# Side-chain changes in a minibinder against Ruminococcus CheW

The starting design is a helical minibinder of 73 residues that rests its second and third helices against the CheW protein of Ruminococcus, mostly on the target's strands.

Target sequence: MEESQNKYLIFTVDGRTFAMGFSDVRLIVPAQNACKVPDLPDYVDGTIVNEGKTVTVIDLRKRFGYPDRVTTDRECIIICDTKKSLGLLCDNITGFVETENDDIQPPPDVNNEVNPRFISGTFLHEGQPCFIITPELIIRPDDEEKFAALPE

Starting design: QKRYKKIKEAIRKARKVLKEKAPKFSPDEVERIEKFFEHLAFQAEKYAQKGDPDKLQFVVMIARFLLKFIEEQ

Computed backbone of the complex, before any changes:
Amino acid sequence: MEESQNKYLIFTVDGRTFAMGFSDVRLIVPAQNACKVPDLPDYVDGTIVNEGKTVTVIDLRKRFGYPDRVTTDRECIIICDTKKSLGLLCDNITGFVETENDDIQPPPDVNNEVNPRFISGTFLHEGQPCFIITPELIIRPDDEEKFAALPE
Amino acid sequence: QKRYKKIKEAIRKARKVLKEKAPKFSPDEVERIEKFFEHLAFQAEKYAQKGDPDKLQFVVMIARFLLKFIEEQ
Repeated sequence: MEESQNKYLIFTVDGRTFAMGFSDVRLIVPAQNACKVPDLPDYVDGTIVNEGKTVTVIDLRKRFGYPDRVTTDRECIIICDTKKSLGLLCDNITGFVETENDDIQPPPDVNNEVNPRFISGTFLHEGQPCFIITPELIIRPDDEEKFAALPE
Repeated sequence: QKRYKKIKEAIRKARKVLKEKAPKFSPDEVERIEKFFEHLAFQAEKYAQKGDPDKLQFVVMIARFLLKFIEEQ
């Protein structure tokens, strides 16, 4: 039997609540200075080394187009269990939750040309919309070639 | 030192509770949670050796979130 994802890490970016399937989370570390890499997109913070592996850190504020304002000193990096070792820099972790598949709604329509590919669904958490992120889709398709030279 | 001891105690308790709650989790989920606590323990040791109380407090926070989640299952 195939088991569906029902457990999520909850985190925030610019006061908005997001979720990521627990199966996609390898580790969570405090924010740390990233080594800048030329020619990567502006939403890439840089690279860090974690347990001997290079992690490419995506600045979610920049990726989502939010202002540069930082809300807390609790910034952290969610290191994802993805083929390329991605880290998602977010404002804060707020917990882990379980939700039923019946409580997950389709992703919202975008006012742009295409649905957000990295949003796979939404559910309510403590009365707030919580958007489920698919980390393997966070890099824009047009930018994928720029990451090909980075180690896995 | 005090935060490091709290983290080690939280991890020990979490592993005990996880065994009690194992039917609520898949085998893959159990393995992932245990690996996650291994990483937290490694981080705690590193930040304790560096004398970094803010990063130790971060590890405490994450461990408490995960423990609370396991206990609530």

Helix 2 runs along target F22, S23 and R26 to P30, while helix 3 covers I28 to P30 and I93 to E98. Binder F25, E29 and F69 gather around target K7. All structures here are predicted, and each effect comes from comparing modelled interfaces rather than from measurement. Every round alters the working design, meaning the best one so far.

## Round 1: H39V

H39V, when placed in helix 2 of the starting design, is predicted to shift binding unfavorably. The histidine lies against target L27 and hydrogen-bonds to E51. Valine keeps only the L27 contact, and binder F36 loses touch with target I28. A short, branched side chain may fit this partly polar site less well.

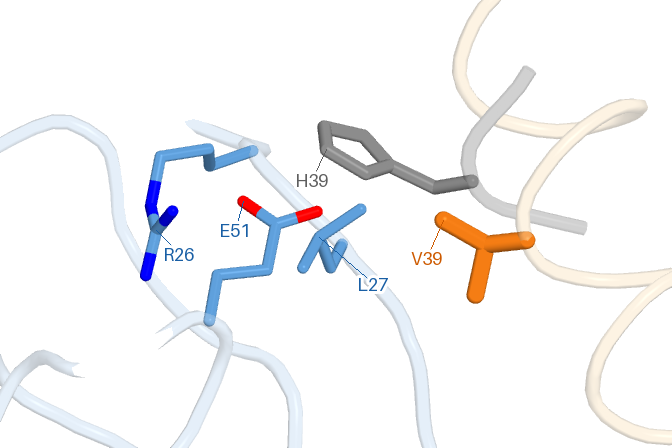
H39V with target R26, L27 and E51; the old side chain is gray, the new one orange and the target's residues blue. These views use one predicted model apiece and draw its polar contacts as dashes; a bond that most other predictions lack is treated as absent in the text.

## Round 2: Q73L

If Q73L is made at the binder's C-terminus, binding is likely to be comparable. The glutamine grazes target K7 and E98, whereas leucine packs against E98. Nonpolar contact with a charged residue at the rim seems to offer little, and Q73 stays.

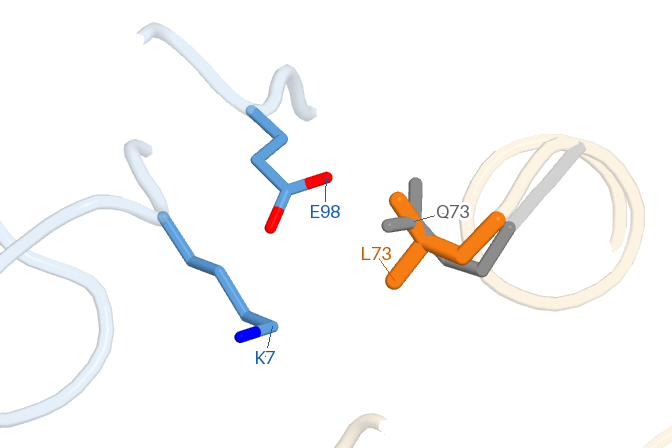
Q73L with target K7 and E98.

## Round 3: R32M

For the binder carrying R32M in helix 2, predicted association is strongly disfavored relative to the working design. Methionine preserves the packing on target F22 and S23, but cannot reproduce arginine's hydrogen bond to the S23 backbone or its salt bridge with D81. The position's value therefore appears to lie in its charged, hydrogen-donating tip.

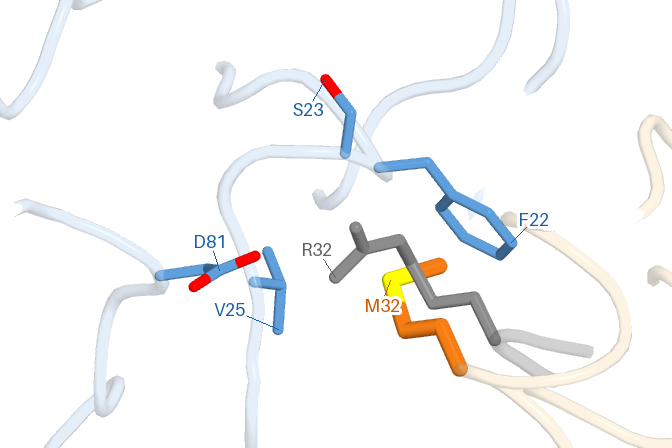
R32M with target F22, S23, V25 and D81.

## Round 4: E29Q and I62D

E29Q in helix 2 and I62D in helix 3 together shift predicted binding sharply for the worse. The variant cannot be placed on the target with confidence. The first change removes the charge that pairs with target K7, and the second puts a carboxylate where isoleucine meets the nonpolar I28 and I93. Either could be costly.

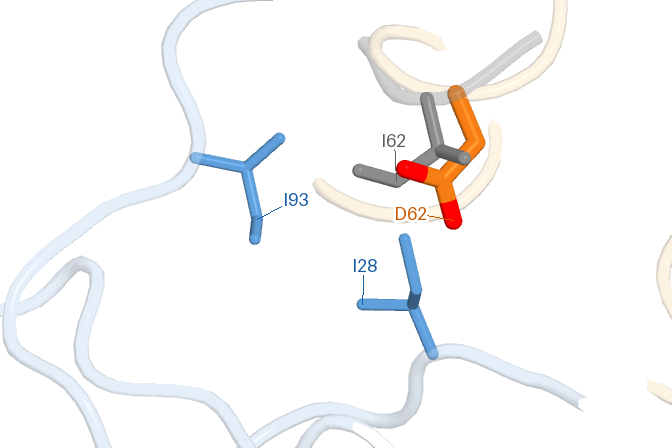
I62D with target I28 and I93, the variant overlaid on the earlier design's pose.

## Round 5: M61G

If M61G is made in helix 3, binding is expected to be about the same. Methionine only brushes target R74, and glycine has no consistent contact. The methionine side chain seems to contribute little, and the working design is unchanged.

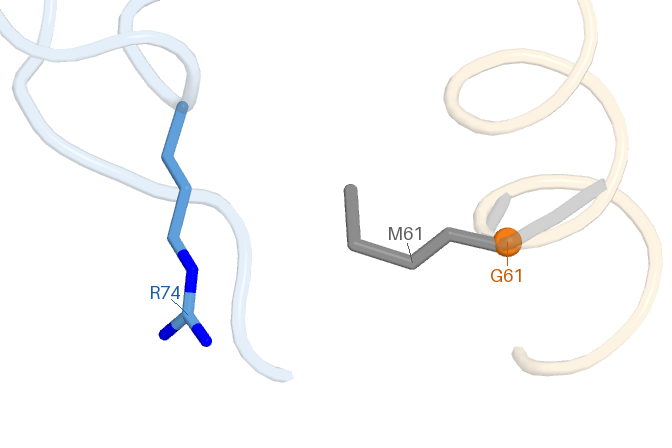
M61G with target R74.

## Round 6: M61N

For the binder carrying M61N, modelled association is favored over the working design, and the change is carried forward. Asparagine, like methionine, only skims target R74. A polar amide may suit this charged margin, but the contacts do not explain the gain.

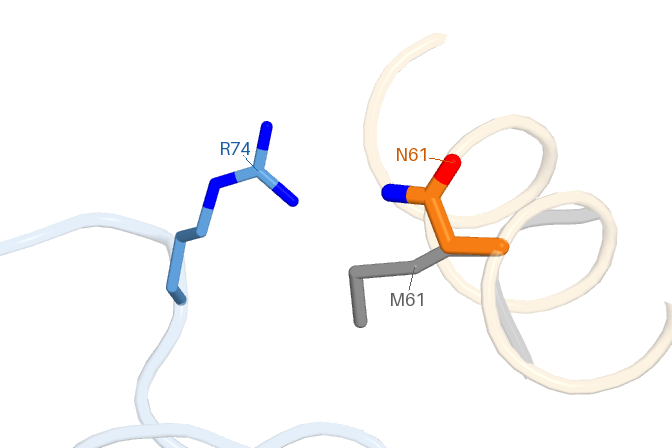
M61N with target R74.

## Round 7: F36D

F36D, placed in helix 2, is predicted to shift binding very unfavorably. Phenylalanine covers target R26, L27 and I28, whereas aspartate leaves the binder without a reliable pose. A short, charged side chain probably pays heavily for shedding water against this strand.

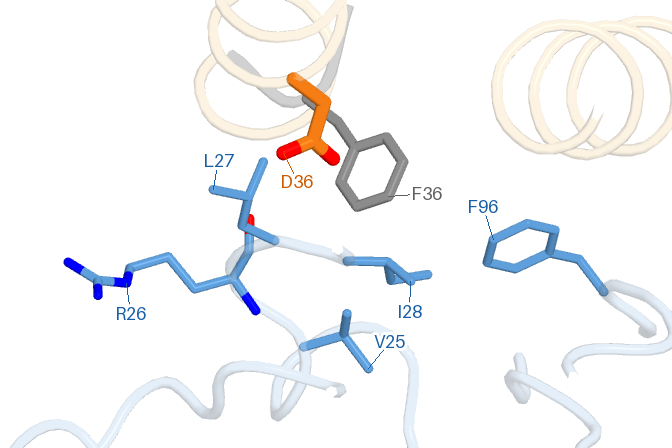
F36D with target V25 to I28 and F96.

## Round 8: E29P and L66Q

If E29P in helix 2 and L66Q in helix 3 are both made, binding is likely to be much poorer. No dependable pose emerges. Proline removes the salt bridge with target K7 and may distort the helix, while glutamine brings polarity to where leucine meets target F22 and F96. This round cannot separate their effects.

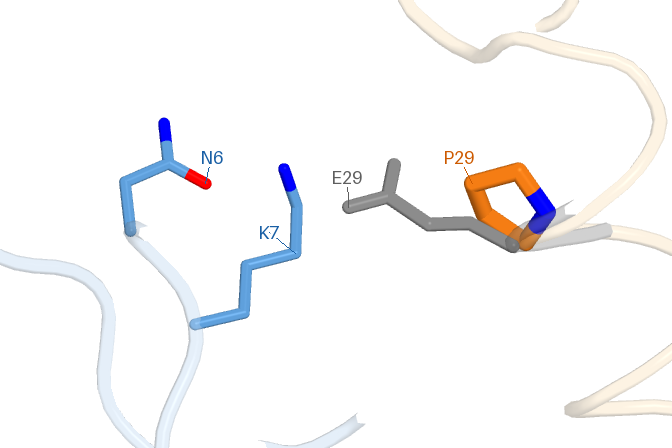
E29P with target N6 and K7, the variant overlaid on the earlier design's pose.

## Round 9: F36Q

With F36Q, predicted association is favored over the working design, which adopts the change. Glutamine gives up the ring's packing on target R26 and L27, but still touches I28 and hydrogen-bonds to its backbone. Being neutral and longer than aspartate, it can plausibly satisfy the strand's backbone without burying a charge.

Neighboring binder residues also adjust. K35 gains packing on target L27 and a salt bridge with E51, and H39 switches its hydrogen bond from E51 to N50. Binder Q43 loses its bond to the I28 backbone, and I62 its packing on I28.

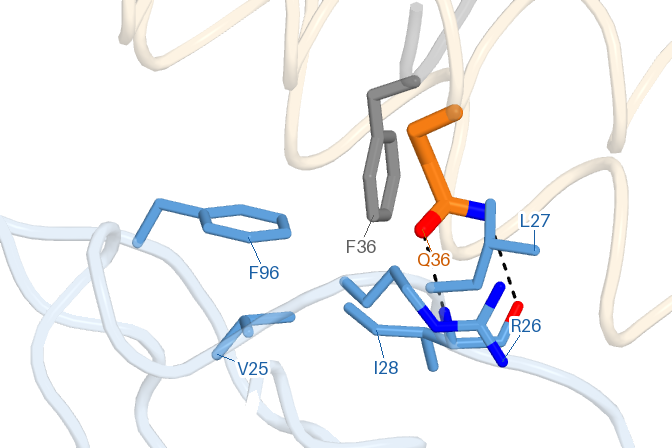
F36Q with target V25 to I28 and F96.

## Round 10: F25V

F25V, in the loop before helix 2, shifts computed binding heavily for the worse. Phenylalanine lies against target K7, but valine makes no lasting contact and is probably too short. The losses spread: binder H39 parts from target N50, Q43 from P30, and F69 from F22.

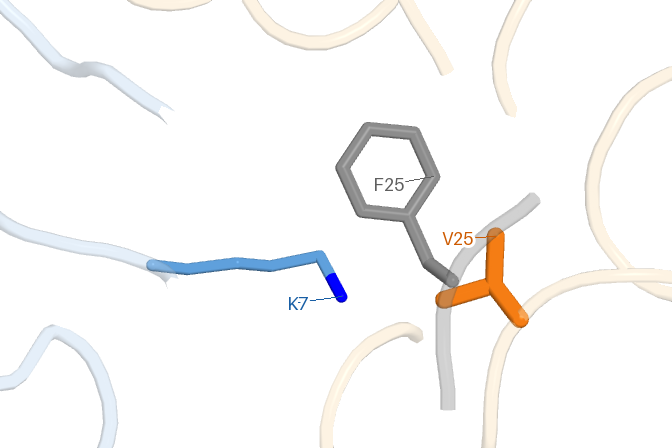
F25V with target K7.

## Round 11: K35R and F65L

If K35R in helix 2 and F65L in helix 3 are made, binding is likely to be better, and both enter the working design. Arginine keeps lysine's packing on target L27 and adds R26, although it remains near that residue's positive charge and loses the E51 salt bridge. Binder H39 also loses its bond to target N50.

Leucine covers the same target stretch as phenylalanine, I93 to F96, so a ring seems unnecessary there. Neither change can be credited separately.

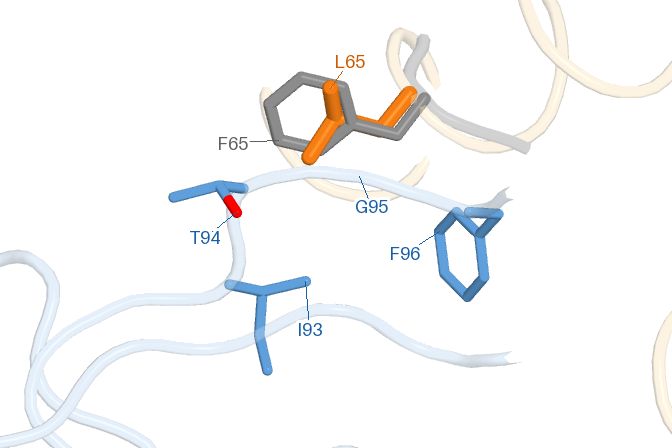
F65L with target I93, T94, G95 and F96.

## Round 12: H39R

For the binder carrying H39R, modelled association is disfavored relative to the working design. Histidine now rests on target L27 and V29. Arginine trades V29 for packing and a backbone hydrogen bond at R26, plus a salt bridge with E51. Binder Q36 and Q43 gain bonds to the target backbone too.

However, the new charge sits near target R26, and binder R35 loses its contacts with R26 and L27. Crowding of positive charges may outweigh the added bonds.

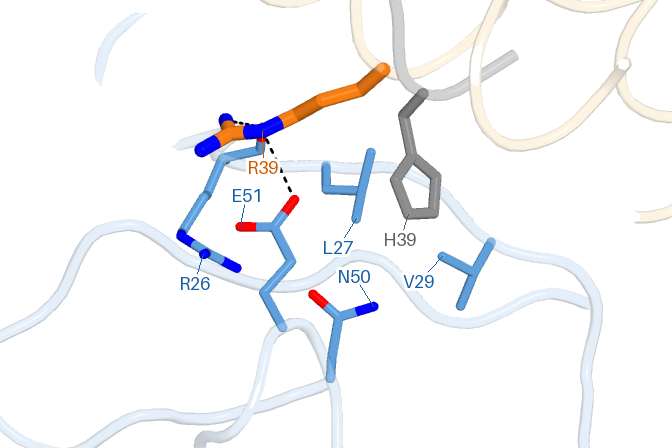
H39R with target R26, L27, V29, N50 and E51.

## Round 13: L65V and F69L

L65V and F69L, placed together in helix 3, are predicted to shift binding unfavorably. Valine keeps target G95 and F96 but loses I93 and T94. Of phenylalanine's partners, K7, F22 and F96 to E98, leucine retains only F96.

Binder E29 and R32 gain contact with target F22, and Q73 bonds to E98, while R35 slips off R26. Reduced coverage of the strand probably explains the decline, though each change's share is unknown.

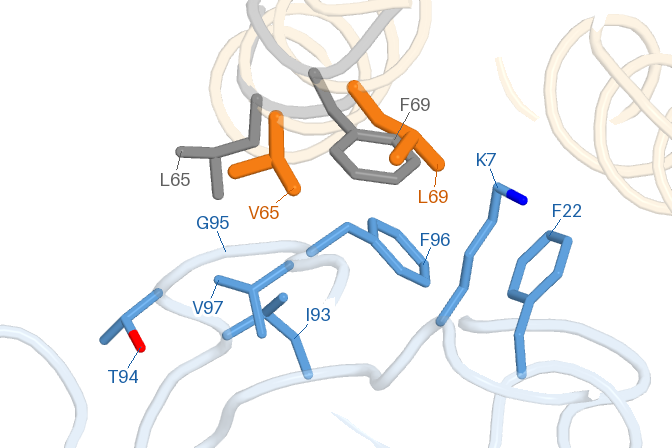
L65V and F69L with target K7, F22 and I93 to V97.

## Round 14: F25L

If F25L is made, binding is expected to be comparable, and F25 remains. Leucine packs on target K7 as phenylalanine does. Taken with the valine result, this suggests that reaching the lysine matters more than aromatic character.

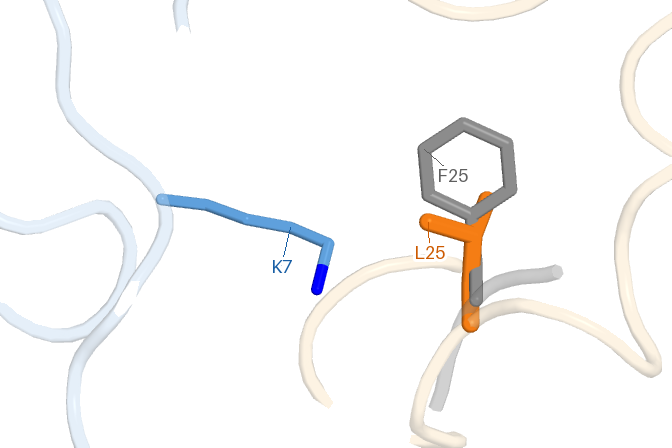
F25L with target K7.

## Round 15: I62L

With I62L, predicted association is on par with the working design, which keeps isoleucine. The contact moves from target I93 to I28 and F96. This nonpolar patch apparently accepts either shape.

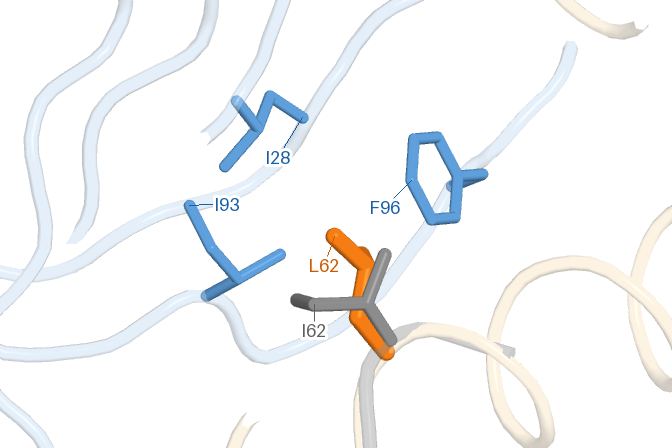
I62L with target I28, I93 and F96.

## Round 16: Q43E

Q43E, placed in helix 2, leaves computed binding about where it was and is not adopted. Glutamine packs against target P30, while glutamate only grazes it, suggesting that this contact contributes little.

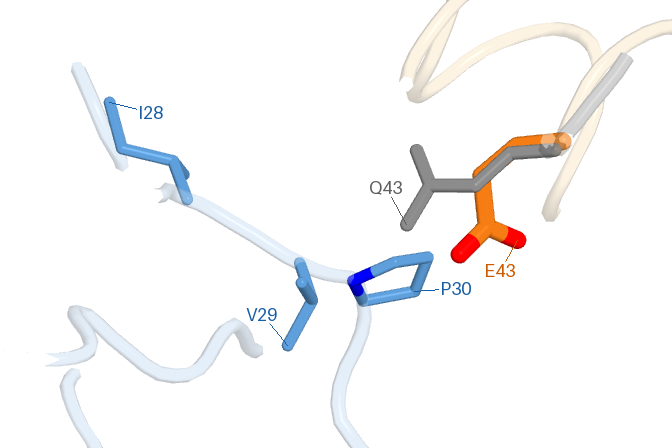
Q43E with target I28, V29 and P30.

## Round 17: L66Q

If L66Q is made alone, binding is likely to be poorer. Glutamine still touches target F96, but an amide probably suits that ring less well than leucine does. Binder R35 exchanges packing on target R26 and L27 for an E51 salt bridge, Q36 moves its backbone bond from I28 to V25, and E29 gains contact with F22.

The milder loss than in round 8 hints that E29P added harm there, although the working design has since changed.

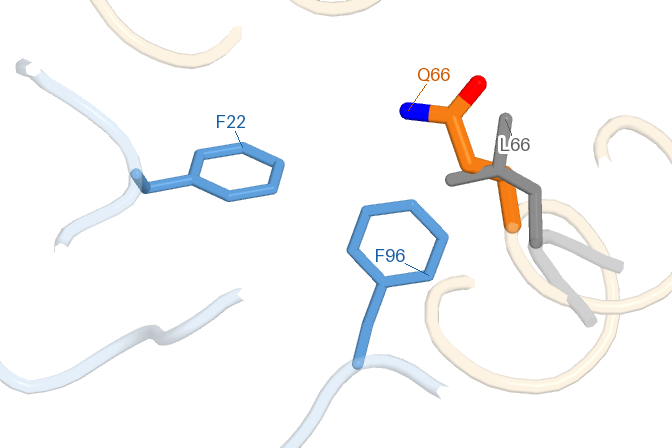
L66Q with target F22 and F96.

## What the target wants from a binder

The best design is that of round 11, carrying K35R, F36Q, M61N and F65L. Its interface is confidently modelled, and its predicted binding is far better than that of the starting design.

Final design: QKRYKKIKEAIRKARKVLKEKAPKFSPDEVERIERQFEHLAFQAEKYAQKGDPDKLQFVVNIARLLLKFIEEQ

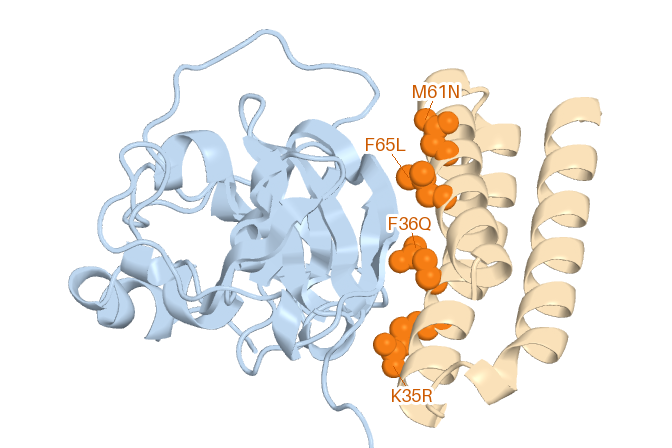
The final complex, with the target pale blue, the binder pale orange and side chains that differ from the start as orange spheres.

On helix 3, the predictions favor a nonpolar face: isoleucine or leucine at 62, leucine at 66 against target F96, and L65 with F69 spanning I93 to E98. Binder F58 on target I28 to P30, and I33 on F22, also supply packing but are untested. Position 25 appears to need a nonpolar side chain long enough to reach target K7, and E29, changed only in pairs, forms a salt bridge with the same lysine.

On helix 2, the predictions favor specific polar groups: arginine at 32 for target D81 and the S23 backbone, neutral glutamine at 36 for the I28 backbone, and histidine at 39 over L27. R35 is supported only together with L65. At the margins, asparagine is preferred at 61, while 43 and 73 tolerate the changes tried.

The predictions argue against removing the charge at 32, placing aspartate at 36, crowding another arginine near target R26, introducing polar groups into the nonpolar face of helix 3, and shrinking 25, or 65 and 69 together, until they lose reach.